# Reshaping a nanobody against the AP180 ENTH domain

A tryptophan, its broad indole ring set on a helix, marks a site on the ENTH domain of clathrin coat assembly protein AP180 from Arabidopsis thaliana. The site also includes phenylalanines, arginines and a loop bearing two glutamates.

Target sequence: TGGGDLTTLEVAILKATSHDEEVPIDDRLVTEILGIISSKKSHAASCAAAIGRRIGRTRNWIVALKSLVLVLRIFQDGDPYFPREVLHAMKRGAKILNLSSFRDDSNSCPWDFTAFVRTFALYLDERLDCFLTGKLQR

Starting nanobody (VHH): QVQLQESGGGLVQAGGSLRLSCTTSGFDSNNVILSWFRQAPGEEREFVGRIIASSSATRYADSVKGRFTISRDNAKNTFYLQMNSLKTEDTAVYYCAALDFRDGRYYWGQGTQVTVSS

In silico complex, binder last:
Amino acid sequence: TGGGDLTTLEVAILKATSHDEEVPIDDRLVTEILGIISSKKSHAASCAAAIGRRIGRTRNWIVALKSLVLVLRIFQDGDPYFPREVLHAMKRGAKILNLSSFRDDSNSCPWDFTAFVRTFALYLDERLDCFLTGKLQR
Amino acid sequence: QVQLQESGGGLVQAGGSLRLSCTTSGFDSNNVILSWFRQAPGEEREFVGRIIASSSATRYADSVKGRFTISRDNAKNTFYLQMNSLKTEDTAVYYCAALDFRDGRYYWGQGTQVTVSS
């Protein structure tokens, strides 16, 4: 939980959201991320910001999908302030759960993967109110 | 309860064919990515292919492209891996897996052994 935790956090996020479709999200990386953000209150905000940068910069549906799965895992099992930090980041313009403009237009990826990512993001955005009110979920 | 169960493994000669089945239950059949992975002794689990349930879009690892085909049954609870032109390098335990978007977790079957002999 030392001064290198933010660097470790960003590296873990990058590894957990890799562009490699053939590699599932590694639960060990998720556990590491959960541990880092629980160790210091400001780390939840840093995590939301890092994920926002990842989602906002990607044109790869796998990276977007893995990023959204990571958000869901942290909503479920992570620091109780993380959902509020996601909301705050979105109010400042981060494209975490508002992916209406997301597009994967790579030659190897059909357009229906883009629609799939957008639908999942909408699902999480609708669930955000539940996480914010403390109806922590089942 | 989310459950996956593989079947159809066995011993086959090189150049032969085999069809694996994965019976699934306990999740929304349209909000899932269904995958096949394999693991040879002493090696890490390797991606084989996947099908996106809602669109039927498939993707395969380069090592099996053109030889393996993933499909879903009209019954909606089973998906298949058709393996043709088998090579000894395809010998592995084959696992089916599902990424369930409601909870963001992968669920795995117990595996079925495929052995390709020369």
């Amino acid at each position: 939980t030392g001064g290198g935790d933010l660097t470790t956090l960003e590296v873990a996020i990058l590894k957990a959201t890799s562009h490699d479709e053939e590699v599932p999200i590694d639960d060990r990386l998720v556990t590491e991320i959960l541990g880092i953000i629980s160790s210091k209150k400001s780390h939840a905000a840093s995590c939301a910001a890092a994920i926002g940068r990842r989602i906002g910069r990607t044109r790869n549906w796998i990276v977007a999908l893995k990023s959204l799965v990571l958000v869901l895992r942290i909503f479920q099992d992570g620091d109780p302030y993380f959902p509020r930090e996601v909301l705050h980041a979105m109010k400042r313009g981060a494209k975490i759960l508002n992916l209406s403009s997301f597009r994967d237009d790579s030659n190897s990826c059909p357009w229906d993967f883009t629609a799939f990512v957008r639908t999942f993001a909408l699902y999480l955005d609708e669930r955000l109110d539940c996480f914010l009110t403390g109806k922590l979920q089942r | 309860q989310v459950q996956l169960q593989e079947s159809g493994g066995g011993l086959v000669q090189a150049g032969g064919s085999l069809r694996l089945s994965c019976t699934t239950s306990g999740f929304d059949s349209n909000n899932v990515i269904l995958s096949w992975f394999r693991q040879a002794p002493g090696e890490e689990r390797e991606f084989v292919g996947r099908i996106i349930a809602s669109s039927s879009a498939t993707r395969y690892a380069d090592s099996v492209k053109g030889r393996f085909t993933i499909s879903r049954d009209n019954a909606k609870n089973t998906f298949y891996l058709q393996m043709n032109s088998l090579k000894t390098e395809d010998t592995a335990v084959y696992y089916c897996a599902a990424l369930d978007f409601r909870d963001g977790r992968y669920y795995w079957g117990q595996g079925t052994q495929v052995t390709v002999s020369s």

All structures, and all verdicts on whether binding improved, declined or held steady, came from computation rather than measurement. Each variant was built on the template, meaning the best design so far. Substitutions always belong to the binder, and numbering runs sequentially along each chain, without an antibody scheme.

## 1. Tyr106Arg

Tyr106Arg, in CDR3, was expected to leave binding about the same. Neither the starting design nor this variant could be placed reliably on the target, so the exchange of a ring for a positive charge had no structural interpretation.

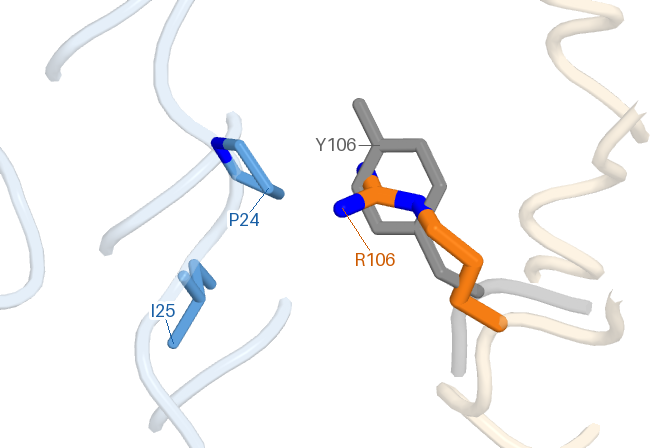
Tyr106Arg is shown with the old side chain in gray, the new one in orange, and target Pro24 and Ile25 in blue. The close-ups each come from a single predicted structure, whose polar contacts are dashed; a bond that most other predictions lack is treated as absent in the text.

## 2. Arg105Glu/Tyr106Ile

Arg105Glu/Tyr106Ile was expected to be a weaker binder than the start. It reversed a charge and removed a ring in CDR3, but its placement was too uncertain for contacts to explain the decline.

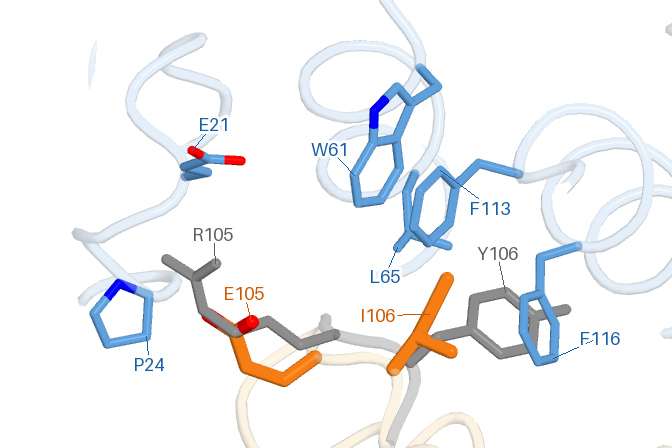
Arg105Glu/Tyr106Ile appears with target Glu21, Trp61 and Phe116, the old binder overlaid on the new pose.

## 3. Phe101Leu/Tyr106Ala

Weaker binding was predicted for Phe101Leu/Tyr106Ala. Two CDR3 aromatics became smaller aliphatic residues, and the binding mode remained unresolved. Neither substitution could be blamed individually.

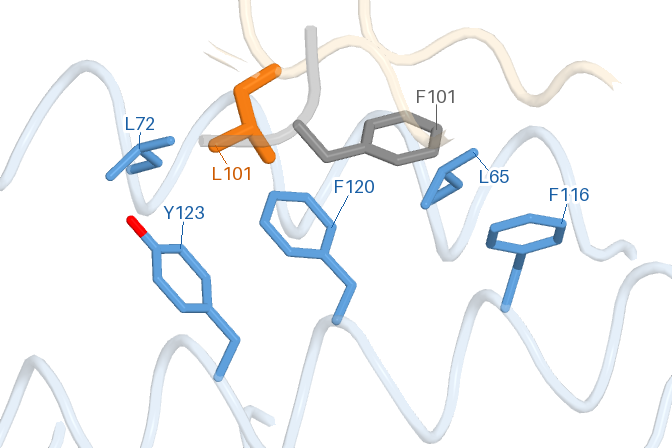
Phe101Leu is drawn with target Leu65, Leu72, Phe116, Phe120 and Tyr123.

## 4. Arg105Tyr/Tyr106Ala

Arg105Tyr/Tyr106Ala was expected to weaken binding. In effect, it moved a tyrosine one place along CDR3 and removed a positive charge. No dependable contacts emerged, and the starting design remained the template.

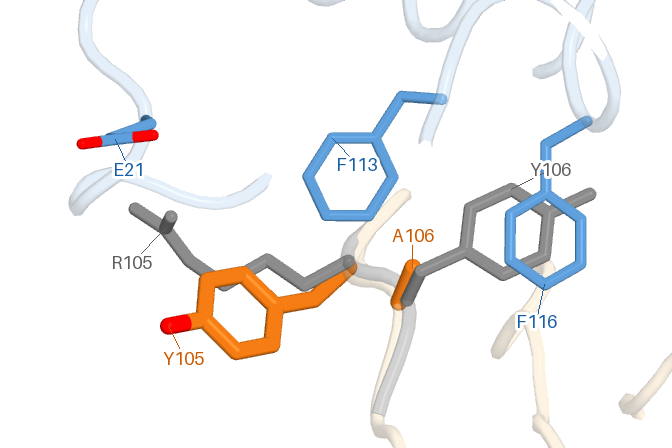
Arg105Tyr/Tyr106Ala is shown with target Glu21, Phe113 and Phe116, the old binder superimposed on the new pose.

## 5. Phe101Leu/Asp103Thr

Phe101Leu/Asp103Thr was expected to be a far stronger binder and became the template. The nanobody now adopted a well-defined position, with CDR3 Leu101 resting against target Phe116 and Phe120. Binder Thr103 only grazed target Leu72, Arg73 and Gln76.

Leucine plausibly suited this aromatic helix face, although Phe101Leu had also been part of the unfavorable variant 3. The gain therefore belonged to the pair.

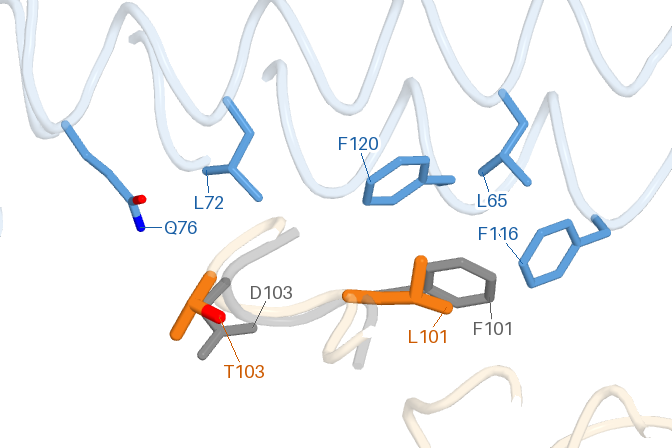
Phe101Leu/Asp103Thr appears with target Leu72, Gln76, Phe116 and Phe120.

## 6. Arg102Asp/Arg105Tyr

A far weaker binder was expected from Arg102Asp/Arg105Tyr. In the template's CDR3, Arg102 formed a backbone hydrogen bond with target Arg127. Binder Arg105 made a salt bridge to target Asp77 while lying against the like-charged target Arg73.

The variant could no longer be placed reliably. Replacing two positive charges with an acid and a neutral ring may have unsettled the loop, but the two effects could not be separated.

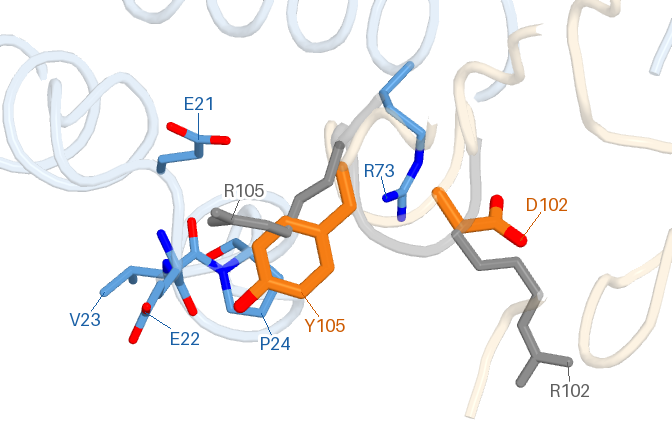
Arg102Asp/Arg105Tyr is drawn with target Glu21, Glu22, Pro24 and Arg73, the old binder overlaid on the new pose.

## 7. Ala57Met

With Ala57Met in CDR2, the nanobody was expected to bind more weakly. Alanine already touched target Phe113, and methionine kept that contact while reaching target Asp112. Elsewhere, binder Arg50 met target Trp61, and binder Arg59 lost its packing against target Glu22. A long nonpolar side chain beside a carboxylate may have fitted less well than a compact methyl group.

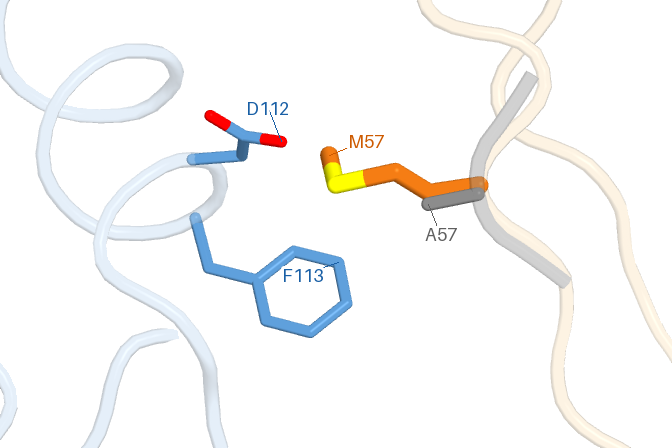
Ala57Met is shown with target Asp112 and Phe113.

## 8. Arg102Phe

Arg102Phe was expected to make a stronger binder and was carried forward. Phenylalanine preserved the backbone hydrogen bond to target Arg127, lay against that residue, and added a backbone hydrogen bond to target Gln76. Binder Tyr106 also reached target Ile25, while binder Arg59 stopped packing against target Glu21.

This single substitution earned the credit. One plausible reason was that it removed a positive charge from the neighborhood of a target arginine.

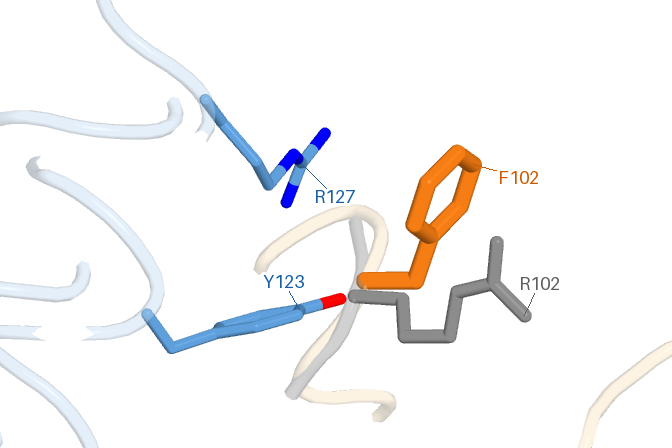
Arg102Phe appears with target Tyr123 and Arg127.

## 9. Ile52Tyr/Ser55Trp

Predicted binding was essentially unchanged by Ile52Tyr/Ser55Trp, so the template stayed. In CDR2, Tyr52 touched the same target rings as isoleucine had: Trp61, Phe113 and Phe116. Binder Ser55 had only brushed target Trp111, whereas tryptophan leaned on target Ala115 and Phe116.

New contacts also formed with target Leu65 and Glu21. However, binder Arg59 lost its salt bridge to target Glu22, and binder Leu101 left target Phe116. Gains and losses may have cancelled.

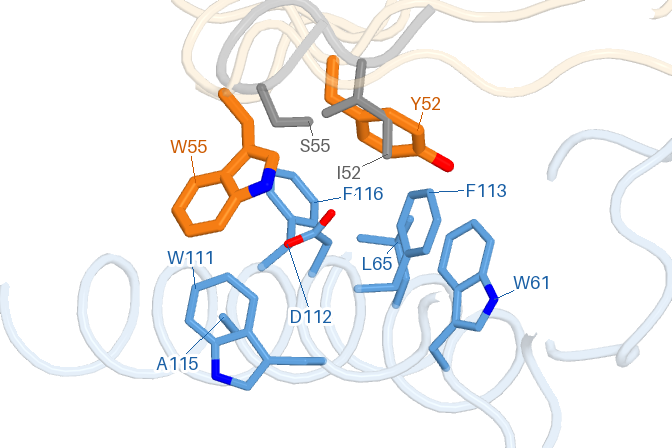
Ile52Tyr/Ser55Trp is drawn with target Trp61, Trp111, Phe113, Ala115 and Phe116.

## 10. Ser55Ile/Arg105Tyr

Ser55Ile/Arg105Tyr was expected to be a stronger binder and became the template. Binder Ile55 settled against target Phe113, giving a nearly idle position a hydrophobic partner. Binder Tyr105 stayed against target Arg73 and replaced the salt bridge to target Asp77 with a hydrogen bond, plausibly avoiding repulsion between arginines.

Binder Thr103 gained a backbone hydrogen bond to target Gln76, binder Arg59 regained its packing against target Glu21, and binder Tyr106 left target Ile25. Arg105Tyr had also appeared in the unfavorable variants 4 and 6, so any benefit from it could depend on the accompanying residues.

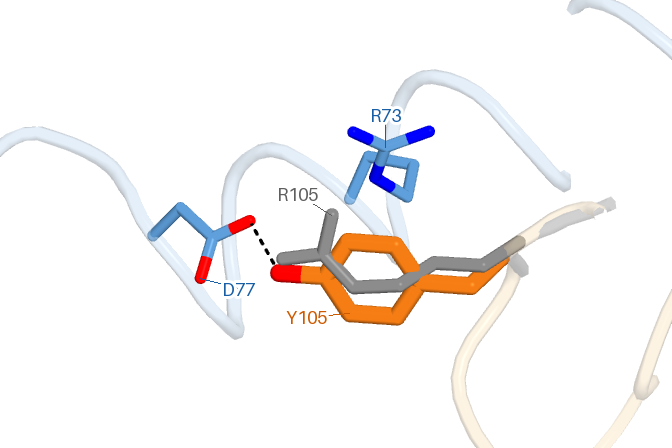
Arg105Tyr is shown with target Arg73 and Asp77.

## 11. Phe102Asn

Phe102Asn was expected to bind about as well as the template and was not adopted. Asparagine gave up the packing against target Arg127, kept the backbone hydrogen bond to it, and added a hydrogen bond to target Tyr123. Binder Arg59 lost its packing against target Glu21. An aromatic ring thus appeared dispensable at position 102.

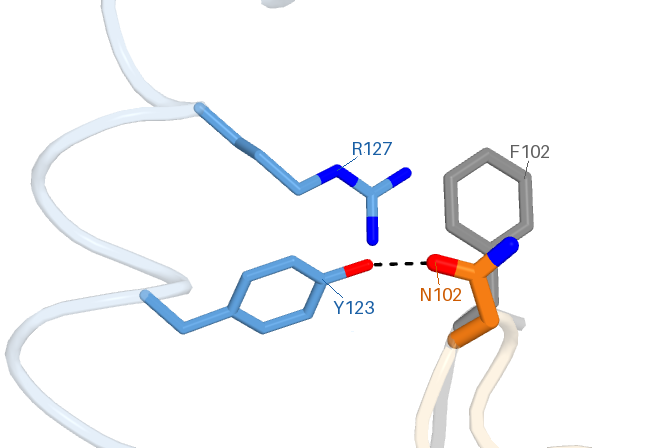
Phe102Asn appears with target Tyr123 and Arg127.

## 12. Leu101Trp/Tyr105Lys

Leu101Trp/Tyr105Lys was expected to be a much weaker binder. The original residues had engaged target Phe116 and Phe120, and target Arg73 and Asp77, respectively, but the variant had no dependable binding mode. Tryptophan may have been too bulky, or lysine poorly suited beside target Arg73. Neither was tested alone.

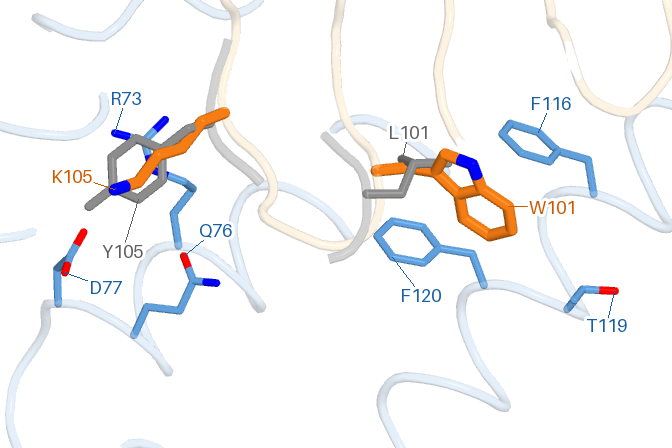
Leu101Trp/Tyr105Lys is drawn with target Arg73, Asp77, Phe116 and Phe120.

## 13. Phe102Ile

Comparable binding was predicted for Phe102Ile, leaving the template unchanged. Isoleucine retained only the backbone hydrogen bond to target Arg127. Binder Ile55 reached target Phe116, while binder Thr103 lost its bond to target Gln76. Three quite different neutral residues had now performed alike at position 102, suggesting that lack of charge mattered more than shape.

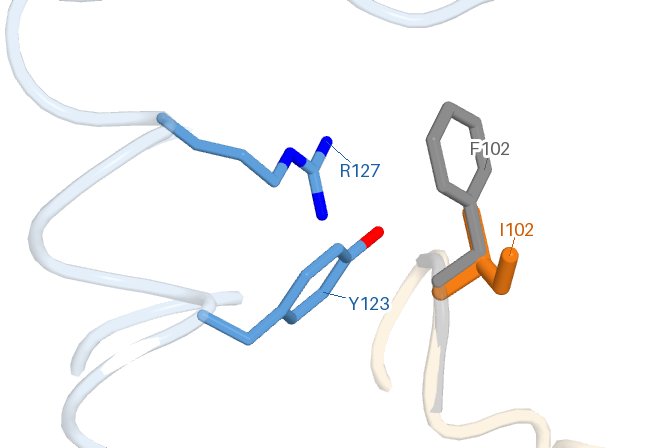
Phe102Ile is shown with target Tyr123 and Arg127.

## 14. Tyr105Arg/Tyr106Ala

Tyr105Arg/Tyr106Ala was expected to weaken binding greatly. In the template, these tyrosines together contacted target Arg73, Asp77 and Pro24. Without them, the nanobody's placement became uncertain. Earlier templates had held a defined position with Arg105, which cast suspicion on Tyr106Ala, although no variant isolated it.

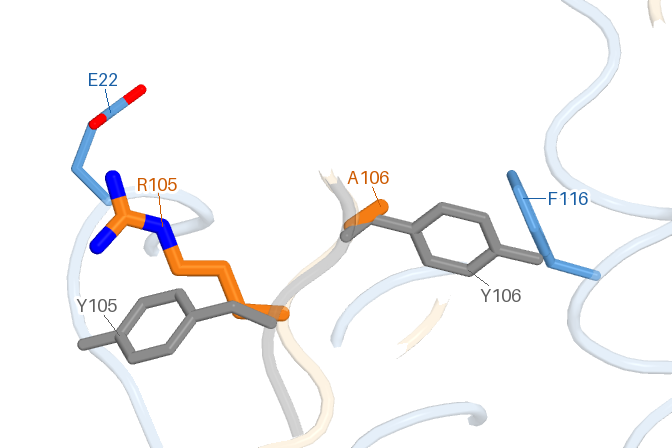
Tyr105Arg/Tyr106Ala appears with target Glu22 and Phe116, the old binder superimposed on the new pose.

## 15. Arg59His

For Arg59His in CDR2, the expectation was a weaker binder. Arginine had formed salt bridges with target Glu21 and Glu22, whereas histidine hydrogen-bonded to Glu21 and touched target Phe113. Binder Ile55 and Ala57 both lost contact with that ring, and framework contacts along the acidic loop shifted. The shorter, mostly neutral histidine probably could not replace arginine's pairing with two carboxylates.

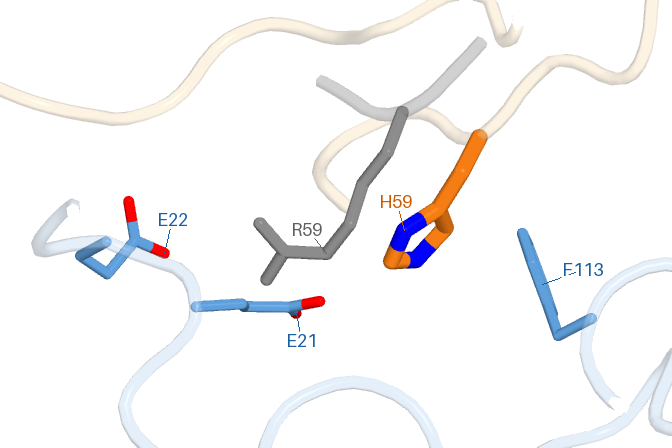
Arg59His is drawn with target Glu21, Glu22 and Phe113.

## 16. Ile33Glu/Tyr106Thr

Ile33Glu/Tyr106Thr was expected to bind much like the template and was not carried forward. In CDR1, Ile33 had rested on target Phe116, while glutamate merely skimmed target Leu65. Binder Thr106 lost tyrosine's contact with target Pro24 and found no steady partner. New packing of binder Arg50 against target Glu21, and binder Ile55 against target Phe116, may have compensated.

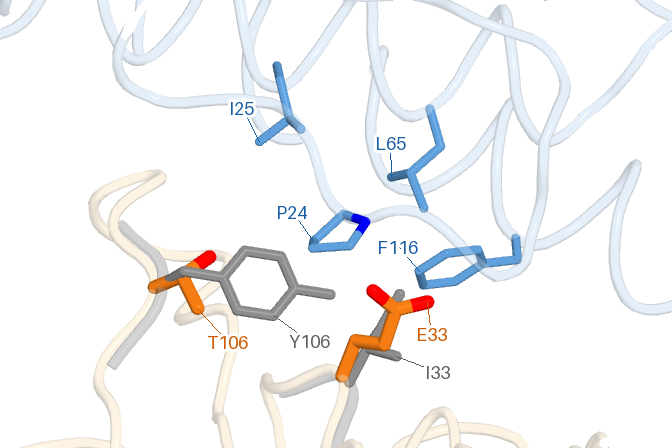
Ile33Glu/Tyr106Thr is shown with target Pro24, Ile25, Leu65 and Phe116.

## What this target wants from a binder

The best design was variant 10, which carried Ser55Ile/Phe101Leu/Arg102Phe/Asp103Thr/Arg105Tyr and was expected to be a far stronger binder than the start.

Final sequence: QVQLQESGGGLVQAGGSLRLSCTTSGFDSNNVILSWFRQAPGEEREFVGRIIASISATRYADSVKGRFTISRDNAKNTFYLQMNSLKTEDTAVYYCAALDLFTGYYYWGQGTQVTVSS

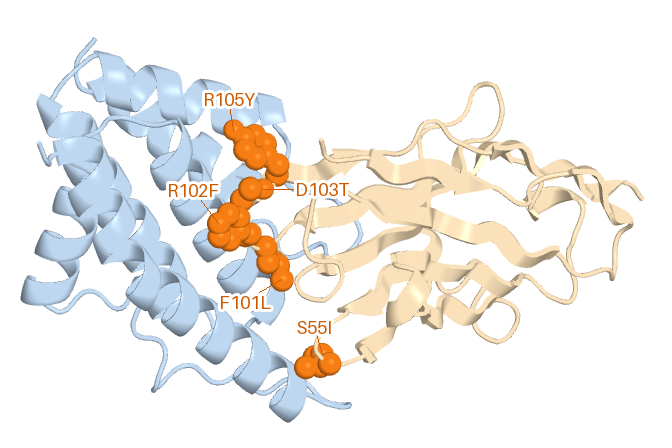
The final complex shows the target in pale blue and the binder in pale orange, with side chains that differ from the start as orange spheres.

The predictions favored modestly sized hydrophobic residues over target Trp61, Phe113, Phe116 and Phe120, supplied by binder Ile52, Ile55, Ala57 and Leu101. At target Glu21 and Glu22, they favored positive partners, provided by binder Arg59 with help from Arg50. Framework Phe37 and Phe47 rested on the same target loop.

In CDR3, the favored combination was a neutral residue at 102 beside target Arg127, threonine at 103 near target Gln76, and tyrosine at 105 spanning target Arg73 and Asp77.

The predictions argued against methionine at binder position 57 and histidine at 59, and larger rings at 52 and 55 together brought no advantage. Tryptophan at 101, aspartate at 102, glutamate or lysine at 105, and alanine or isoleucine at 106 also looked worth avoiding, though that evidence came only from paired substitutions.